Varying a nanobody against a Helicobacter cytochrome c

The nanobody covered a mostly helical patch of Helicobacter cytochrome c, formed by two stretches of the target's chain and their adjoining loops. The patch mixed small and aliphatic side chains with amides and positive charges. All structures and binding effects described here came from computer prediction, and none from a laboratory test.

Target sequence: MKYLWILGFVLGSMYLGAREITKKMQDMEYSINVMQKGFFYNDRAQIITGLKQFKQTYGEFKKYNIYDYLNSSQNMEENIVLNTLKRDEENIQALQDALQNNQILKAAEIHAGILHSCTVCHAITRGW

Starting nanobody sequence: EVQLVESGGGLVQAGGSLRLSCVASGITISDDTMAWYRQPPGNERDWVATIVDDDIYYADSVKGRFTVSRDNAKNTLYLQMNSLEPEDTATYYCWDHDNKIWGQGTLVTVSS

Structure prediction before any mutation:
Amino acid sequence: MKYLWILGFVLGSMYLGAREITKKMQDMEYSINVMQKGFFYNDRAQIITGLKQFKQTYGEFKKYNIYDYLNSSQNMEENIVLNTLKRDEENIQALQDALQNNQILKAAEIHAGILHSCTVCHAITRGW
Amino acid sequence: EVQLVESGGGLVQAGGSLRLSCVASGITISDDTMAWYRQPPGNERDWVATIVDDDIYYADSVKGRFTVSRDNAKNTLYLQMNSLEPEDTATYYCWDHDNKIWGQGTLVTVSS
């Protein structure tokens, strides 16, 4: 009885952790789509709102331990994932700077680069 | 009732100043993405400025002349307009992006 409760708690925590990370990925996807819709409709407030949401959701995603998704045979891929995360932080700042300077074409290029970064990490962790 | 009400518009000489207010009721705007838009007579609505948290973004045509601020205690968004030009003549609208609500607008007319 005691170990059944402990086993249930451990299994429940692992399931909730995986579900939380999936939610963070979906939240990031939503915010990227908000920004993209803003670019399609020439809607500056929509782009800026999406960027705020992406900064928040990306920041929460970064709090998760990436070793939850990498096994011991993927140790060399860890550096690629970490470098991709660093590049995304730089791209978020560059996107904000481009919007502050009304450089919409540059902002759109950076937004597309963020999508590329998502794909890089997914190719490593999920396979393509 | 949820609404945004703009005020402070009027007739002003070129080079003058006006301060527009947007008072929110039925909602709290302190954490919302808020924006100012303007619609010149016979033209489409143009973006003027957006504020999110402490970050403020301006259209090139108003940068350096217009300042957005908000007073969370009064649940009010402001647009300070300086060095007004005849091209600034428009109906000015407050937009709450989070709640998808437009204000009714306030007319600003800048004469030569």

Residues are numbered sequentially along each chain, without an antibody numbering scheme. On the target, one stretch ran from Asp43 to Lys55 and the other from Gln96 to Asn102. The binder's CDR2 bridged them, with CDR1, CDR3 and the framework adding contacts. Every swap was made in the binder, and each variant was compared with the parent sequence, meaning the best design up to that point.

The first swap was His97 to Asn in CDR3. The histidine had hydrogen-bonded to the target's Gln46 and rested against both it and Thr49. The variant's predicted interaction gained strength over the parent sequence, and it became the new parent. Asn97 hydrogen-bonded to both target residues and touched Ala45, while the binder's Lys100 also bonded to Gln46 and its Val52 lost contact with the target's Ile48. A compact amide, able to donate and accept hydrogen bonds, probably suited this polar spot better than a ring.

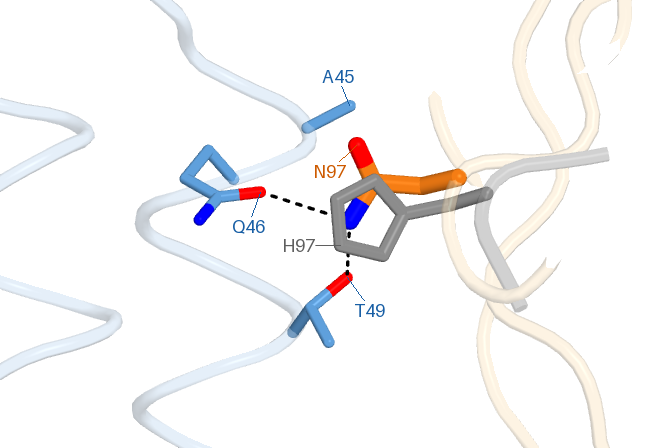
His97 to Asn beside the target's Ala45, Gln46 and Thr49, with the old side chain gray, the new one orange and target residues blue. Throughout, dashed lines are the polar contacts of just the one model drawn; the description keeps to bonds found in a majority of the models.

Next came Thr50 to Ile in CDR2, where the threonine lay against the target's Ile48. Our calculations indicated that the swap strongly favored complex formation, and it was carried forward. Ile50 reached the target's Arg44 and Ala45 as well as Ile48. Replacing a hydroxyl with hydrocarbon, while keeping the branch at the beta carbon, likely gave this nonpolar surface a better partner.

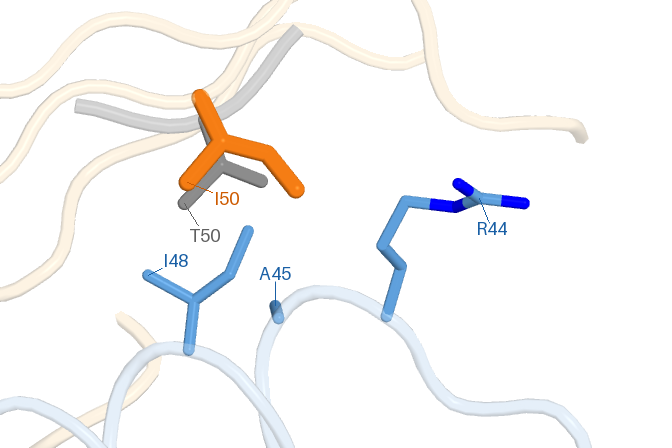
Thr50 to Ile with the target's Arg44, Ala45 and Ile48.

One variant combined Thr33 to Ser in CDR1, Asp53 to Ala in CDR2 and Trp95 to Met in CDR3. The old residues had, respectively, hydrogen-bonded to the target's Thr49, formed a salt bridge with Lys52 and grazed Ala45. With these swaps, the binder was predicted to bind much less tightly. Ser33 kept its bond, but Ala53 and Met95 made no lasting contact, and the binder's Ile56 and Asn97 lost bonds to the target's Gln100 and Gln46. Removing the charge or the bulky ring may have hurt, but no single swap could be blamed.

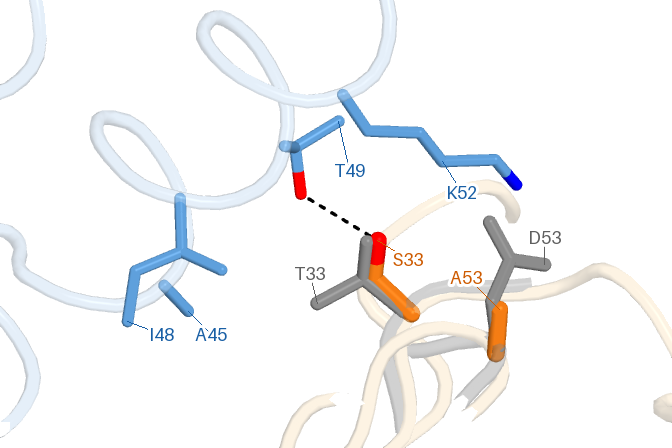
Thr33 to Ser and Asp53 to Ala near the target's Ala45, Ile48, Thr49 and Lys52.

Ala59 to Gly altered a CDR2 residue that only brushed the target's Asn102. The modelled interaction kept about the strength of the parent sequence, which was retained. Glycine made the same marginal contact, suggesting that the methyl group contributed little.

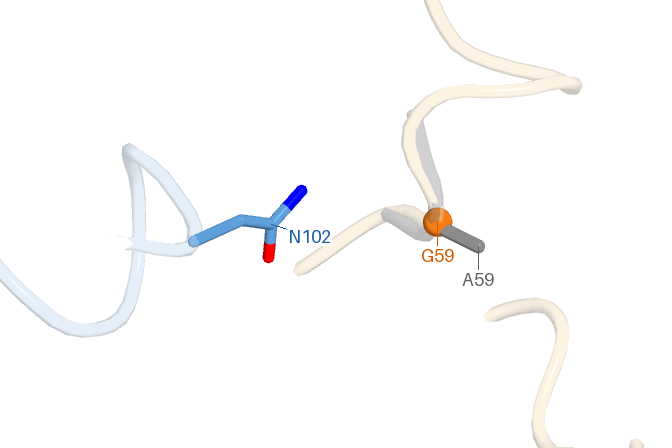
Ala59 to Gly near the target's Asn102.

Ile56 to Thr, Tyr57 to His and Tyr58 to Phe were tried together in CDR2. The backbones of Ile56 and Tyr58 had bonded to the target's Gln100 and Asn102, while Tyr57 nestled against Ile48, Leu99 and Gln100. The calculations indicated that this set disfavored complex formation. His57 and Phe58 preserved their predecessors' contacts, but Thr56 only skimmed the target's Gln100. The lost bond or the smaller, more polar ring could have been responsible.

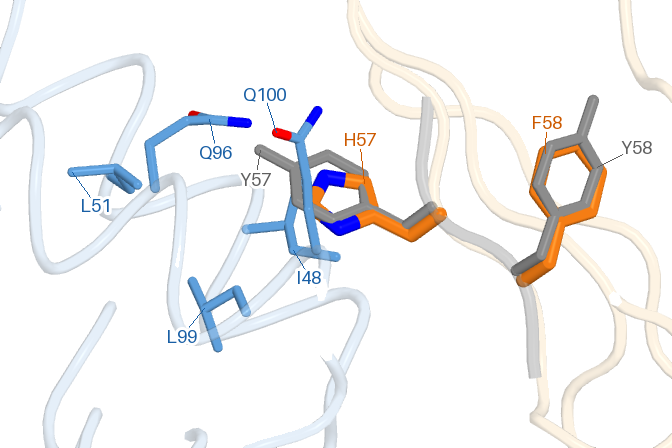
Tyr57 to His and Tyr58 to Phe, with the target's Ile48, Leu51, Gln96, Leu99 and Gln100.

Asp98 to Tyr changed a CDR3 residue in faint contact with the target's Thr49. With tyrosine, the binder appeared in the model to bind less tightly. The ring found no steady partner, and the backbone of the binder's Asp31 lost its bond to the target's Lys52, although Asp53 settled against that lysine. Removing a negative charge near the lysine was one possible cause.

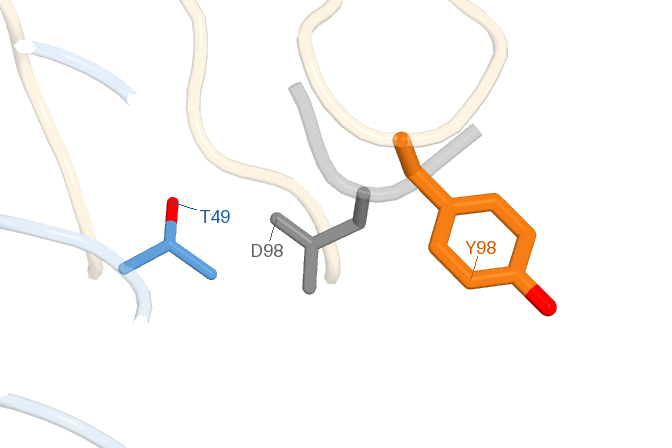
Asp98 to Tyr near the target's Thr49.

Tyr57 to Asn replaced the ring lying against the target's Ile48, Leu99 and Gln100. The predicted interaction lost a great deal of strength against the parent sequence. The model could no longer place the binder reliably, so new contacts could not be read. A short, polar side chain presumably failed to cover the hydrophobic surface between the two target stretches.

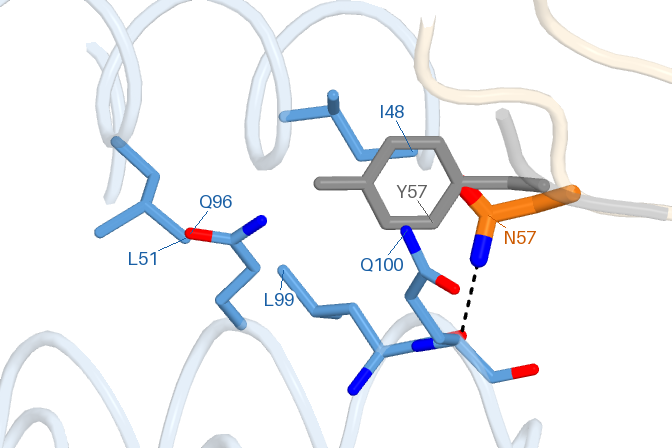
Tyr57 to Asn with the target's Ile48, Leu51, Gln96, Leu99 and Gln100.

Asp55 to Asn modified a CDR2 residue that formed a salt bridge with the target's Lys55 and a hydrogen bond with Gln96. Our calculations indicated that the swap disfavored complex formation. Asn55 kept the hydrogen bond but lost the salt bridge. Since the two side chains are nearly the same shape, the charge was probably what mattered.

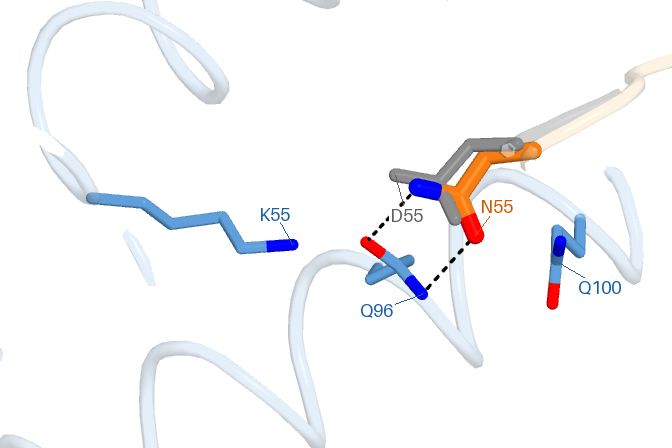
Asp55 to Asn with the target's Lys55, Gln96 and Gln100.

Ile50 to Leu rearranged the side chain touching the target's Arg44, Ala45 and Ile48. With leucine, the binder was expected to bind far less tightly. Leu50 no longer reached Arg44, and the binder's Asp31, Thr33 and Asn97 lost hydrogen bonds to the target's Lys52, Thr49 and Gln46, though its Val52 and Asp53 gained contacts. Leucine has isoleucine's size but branches farther from the backbone, which may have shifted the binder's seating.

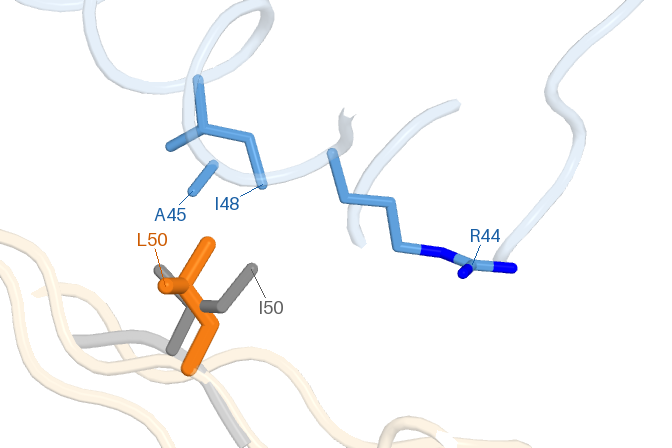
Ile50 to Leu with the target's Arg44, Ala45 and Ile48.

Another CDR2 variant joined Val52 to Ala, Ile56 to Thr and Tyr58 to Phe. The valine had leaned on the target's Lys52, and the other two had made backbone bonds to Gln100 and Asn102. The computed interaction gained strength over the parent sequence, and all three swaps were carried forward. Each position kept its contact. The binder's Thr33 now also pressed against the target's Thr49, while its Asp53 traded the salt bridge with Lys52 for simple packing. A smaller residue 52 may have allowed a closer fit, but no swap was isolated. Because Thr56 and Phe58 had also accompanied His57, suspicion for that earlier loss shifted toward the histidine.

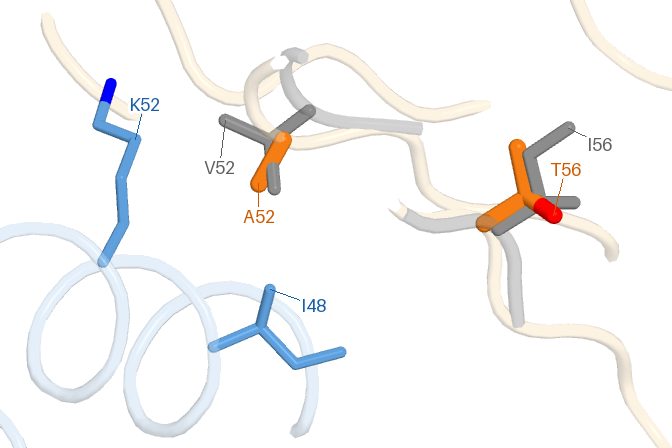
Val52 to Ala and Ile56 to Thr, with the target's Ile48 and Lys52.

Ala52 to Arg, Asp55 to Phe and Phe58 to Gln were then combined. Ala52 had touched the target's Lys52, Asp55 had bonded to Lys55 and Gln96, and the Phe58 backbone had bonded to Asn102. The calculations indicated that this set strongly disfavored complex formation. No dependable binding arrangement emerged. Placing a positive charge by one target lysine while removing a negative charge from beside another was plausibly costly, though the effects could not be separated.

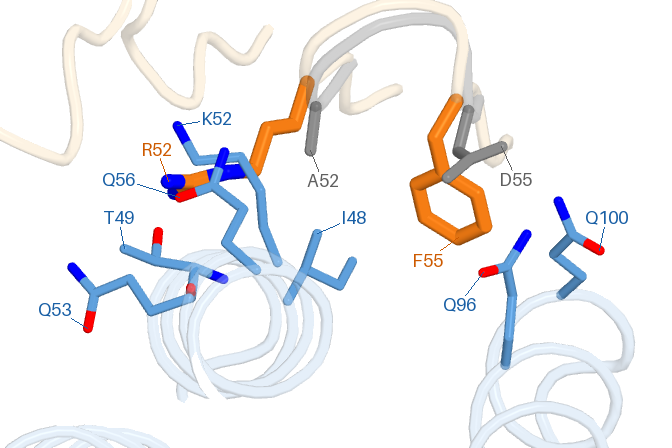
Asp55 to Phe and Ala52 to Arg, laid onto the earlier design's pose, near the target's Ile48, Lys52, Gln96 and Gln100.

Phe58 to Leu changed a residue whose backbone bonded to the target's Asn102. With leucine, the binder was predicted to bind about as tightly, and the parent sequence stayed. The bond persisted, and the binder's Asp55 added packing with the target's Gln96. A contact made through the main chain apparently had no need of the ring.

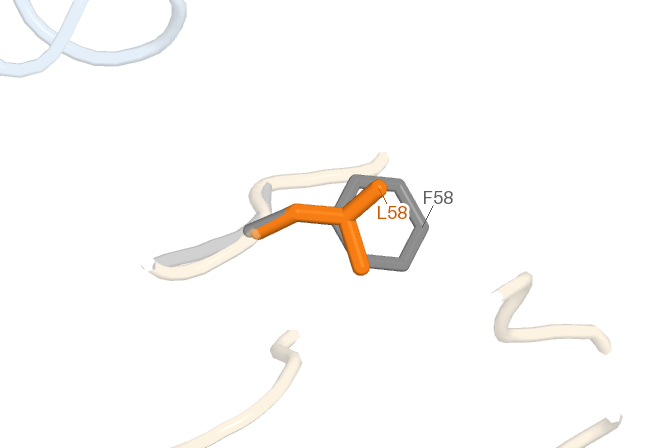
Phe58 to Leu, with no target residue close enough to be drawn.

Tyr57 to Phe removed the hydroxyl from the ring that met the target's Ile48, Leu99 and Gln100. The modelled interaction roughly kept the strength of the parent sequence, so tyrosine remained. Phe57 held those contacts and also touched the target's Gln96. Together with the asparagine result, this suggested that the ring did the work.

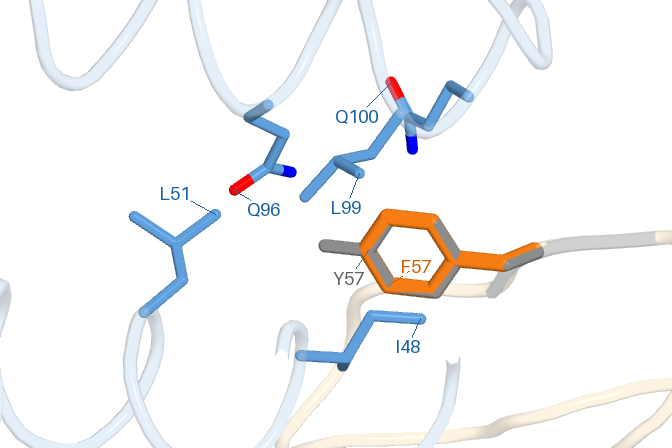
Tyr57 to Phe with the target's Ile48, Leu51, Gln96, Leu99 and Gln100.

Thr33 to Arg replaced a residue that both bonded to and lay against the target's Thr49. Our calculations indicated that the swap heavily disfavored complex formation. The binder's position became uncertain. A long, positive side chain probably crowded this close contact and may have been repelled by the target's Lys52.

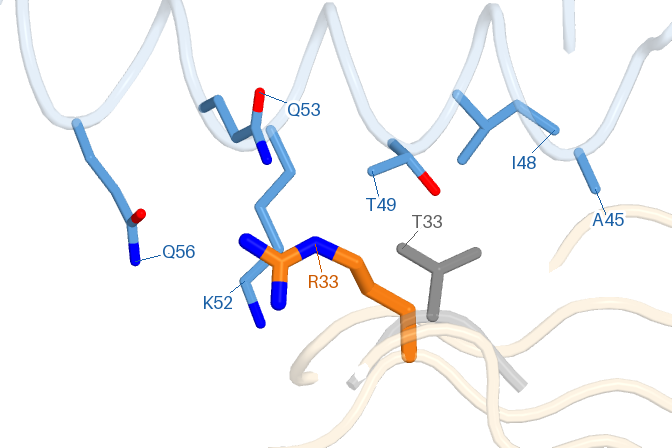
Thr33 to Arg near the target's Ala45, Ile48, Thr49, Lys52, Gln53 and Gln56.

Thr56 to Gln altered the residue whose backbone bonded to the target's Gln100. With glutamine, the binder appeared in the model to bind just as tightly, and the swap was not kept. The bond survived, consistent with a side chain that had little to do with the target.

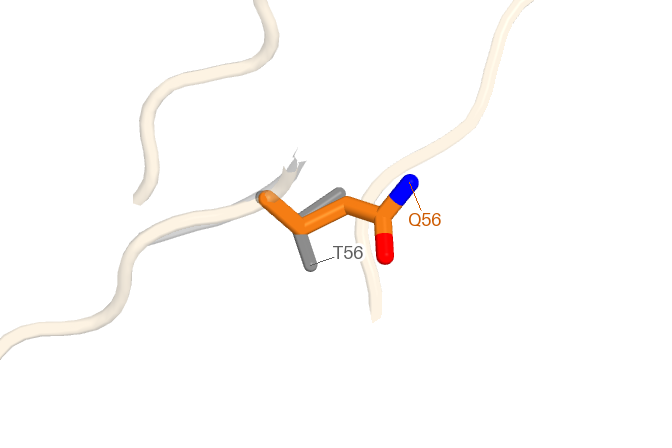
Thr56 to Gln, with no target residue near enough to be shown.

Ile50 to Phe put a ring where isoleucine met the target's Arg44, Ala45 and Ile48. The predicted interaction lost strength against the parent sequence. Phe50 touched the same residues, but the binder's Asn97 and Lys100 lost their bonds to the target's Gln46, and its Thr33 lost packing with Thr49. New contacts from the binder's Asp53 and Asp55 to the target's Gln56 and Gln96 did not compensate. The extra bulk may have tilted CDR3 away.

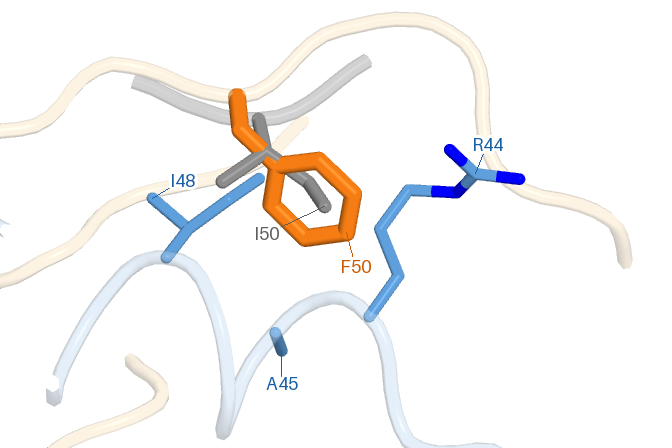
Ile50 to Phe with the target's Arg44, Ala45 and Ile48.

Asp98 to Glu lengthened a side chain that just skirted the target's Thr49 and Lys52. The calculations indicated that the swap was essentially neutral toward complex formation, and aspartate stayed. Glu98 rested on Thr49 and formed a salt bridge with Lys52, to which the binder's Thr33 also bonded. These additional contacts did not explain the unchanged outcome, although exposed salt bridges often yield little because water competes for the charges.

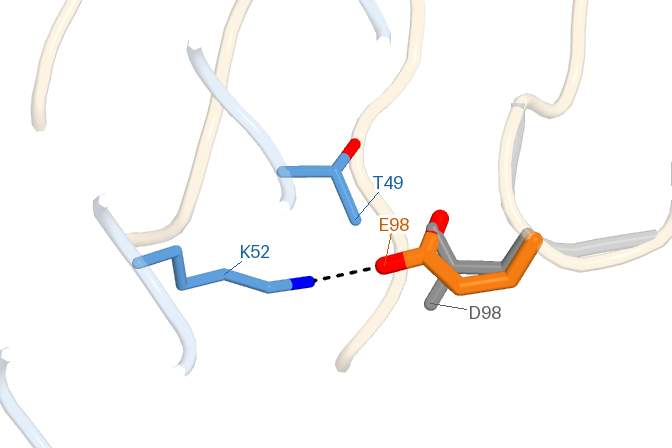
Asp98 to Glu with the target's Thr49 and Lys52.

Asp53 to Asn, Tyr57 to Lys and Lys100 to Gly came together. Asp53 had touched the target's Lys52, Tyr57 had covered Ile48, Leu99 and Gln100, and the binder's Lys100 in CDR3 had bonded to the target's Gln46. With these swaps, the binder was expected to bind much less tightly. The model found no convincing placement for it. Losing the ring might have sufficed, as with Asn57, but the other swaps could have contributed.

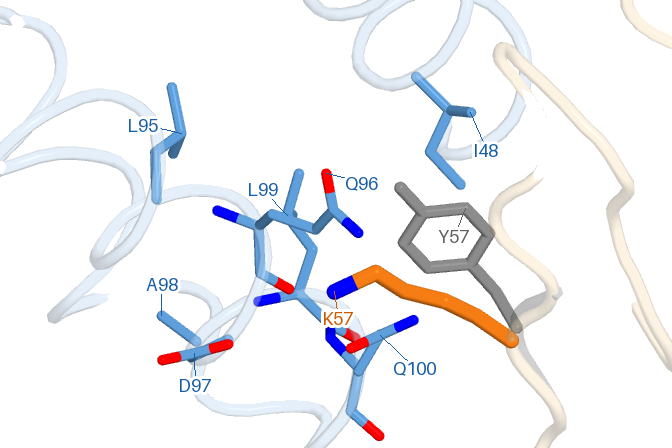
Tyr57 to Lys, laid onto the earlier design's pose, near the target's Ile48, Gln96, Leu99 and Gln100.

Ile50 to Val shortened the side chain against the target's Arg44, Ala45 and Ile48. The computed interaction kept about the strength of the parent sequence, which was retained. Val50 touched only Ala45 and Ile48, the binder's Trp47 lost contact with the target's Asn102, and its Asp53 regained the salt bridge with Lys52. Valine shares isoleucine's nonpolar, beta-branched shape, which apparently mattered more than reaching Arg44.

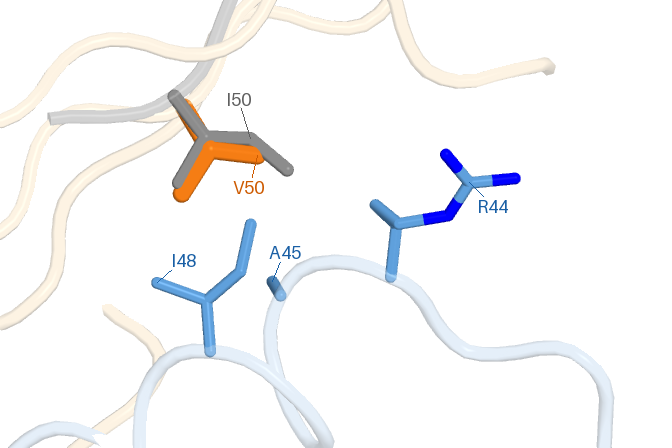
Ile50 to Val with the target's Arg44, Ala45 and Ile48.

The best design overall carried Thr50 to Ile, Val52 to Ala, Ile56 to Thr, Tyr58 to Phe and His97 to Asn. It was predicted to bind far better than the starting nanobody, with a confidently modelled interface.

Final nanobody sequence: EVQLVESGGGLVQAGGSLRLSCVASGITISDDTMAWYRQPPGNERDWVAIIADDDTYFADSVKGRFTVSRDNAKNTLYLQMNSLEPEDTATYYCWDNDNKIWGQGTLVTVSS

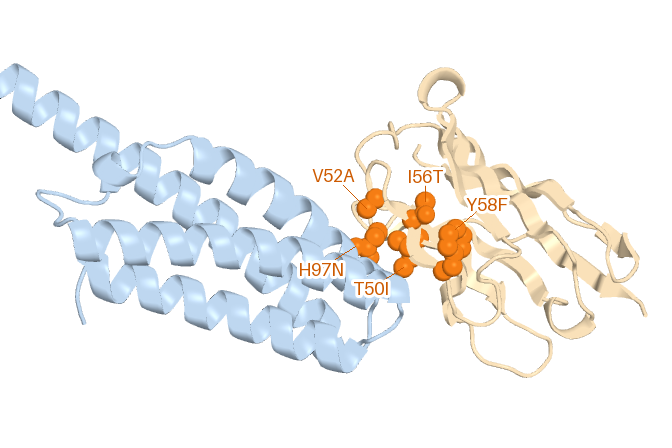
The whole final complex, with the target pale blue, the binder pale orange and side chains that differ from the start as orange spheres.

The predictions favored a binder that covered the target's Ile48 from two CDR2 positions. Position 50 called for a nonpolar, beta-branched residue, isoleucine or valine, and position 57 for a tyrosine or phenylalanine ring reaching toward the target's Leu99 and Gln100. Around this core, they favored Asp55 opposite the target's Lys55, Asn97 bonding to its Gln46 and Thr49, and a compact Thr33 beside Thr49. Alanine at 52 and an acid at 98 were also compatible with the best predictions. Binder positions 56 and 58 worked through their backbones and, like 59, tolerated some change, while the framework's Trp47, Asp60 and Lys63 made contacts that were never varied.

The predictions argued against threonine, leucine or phenylalanine at binder position 50, a small polar residue at 57, loss of the charge at 55, tyrosine at 98, and a long positive side chain near the target's Lys52. Matching shape and charge at the central positions appeared to count for more than adding contacts at the edge.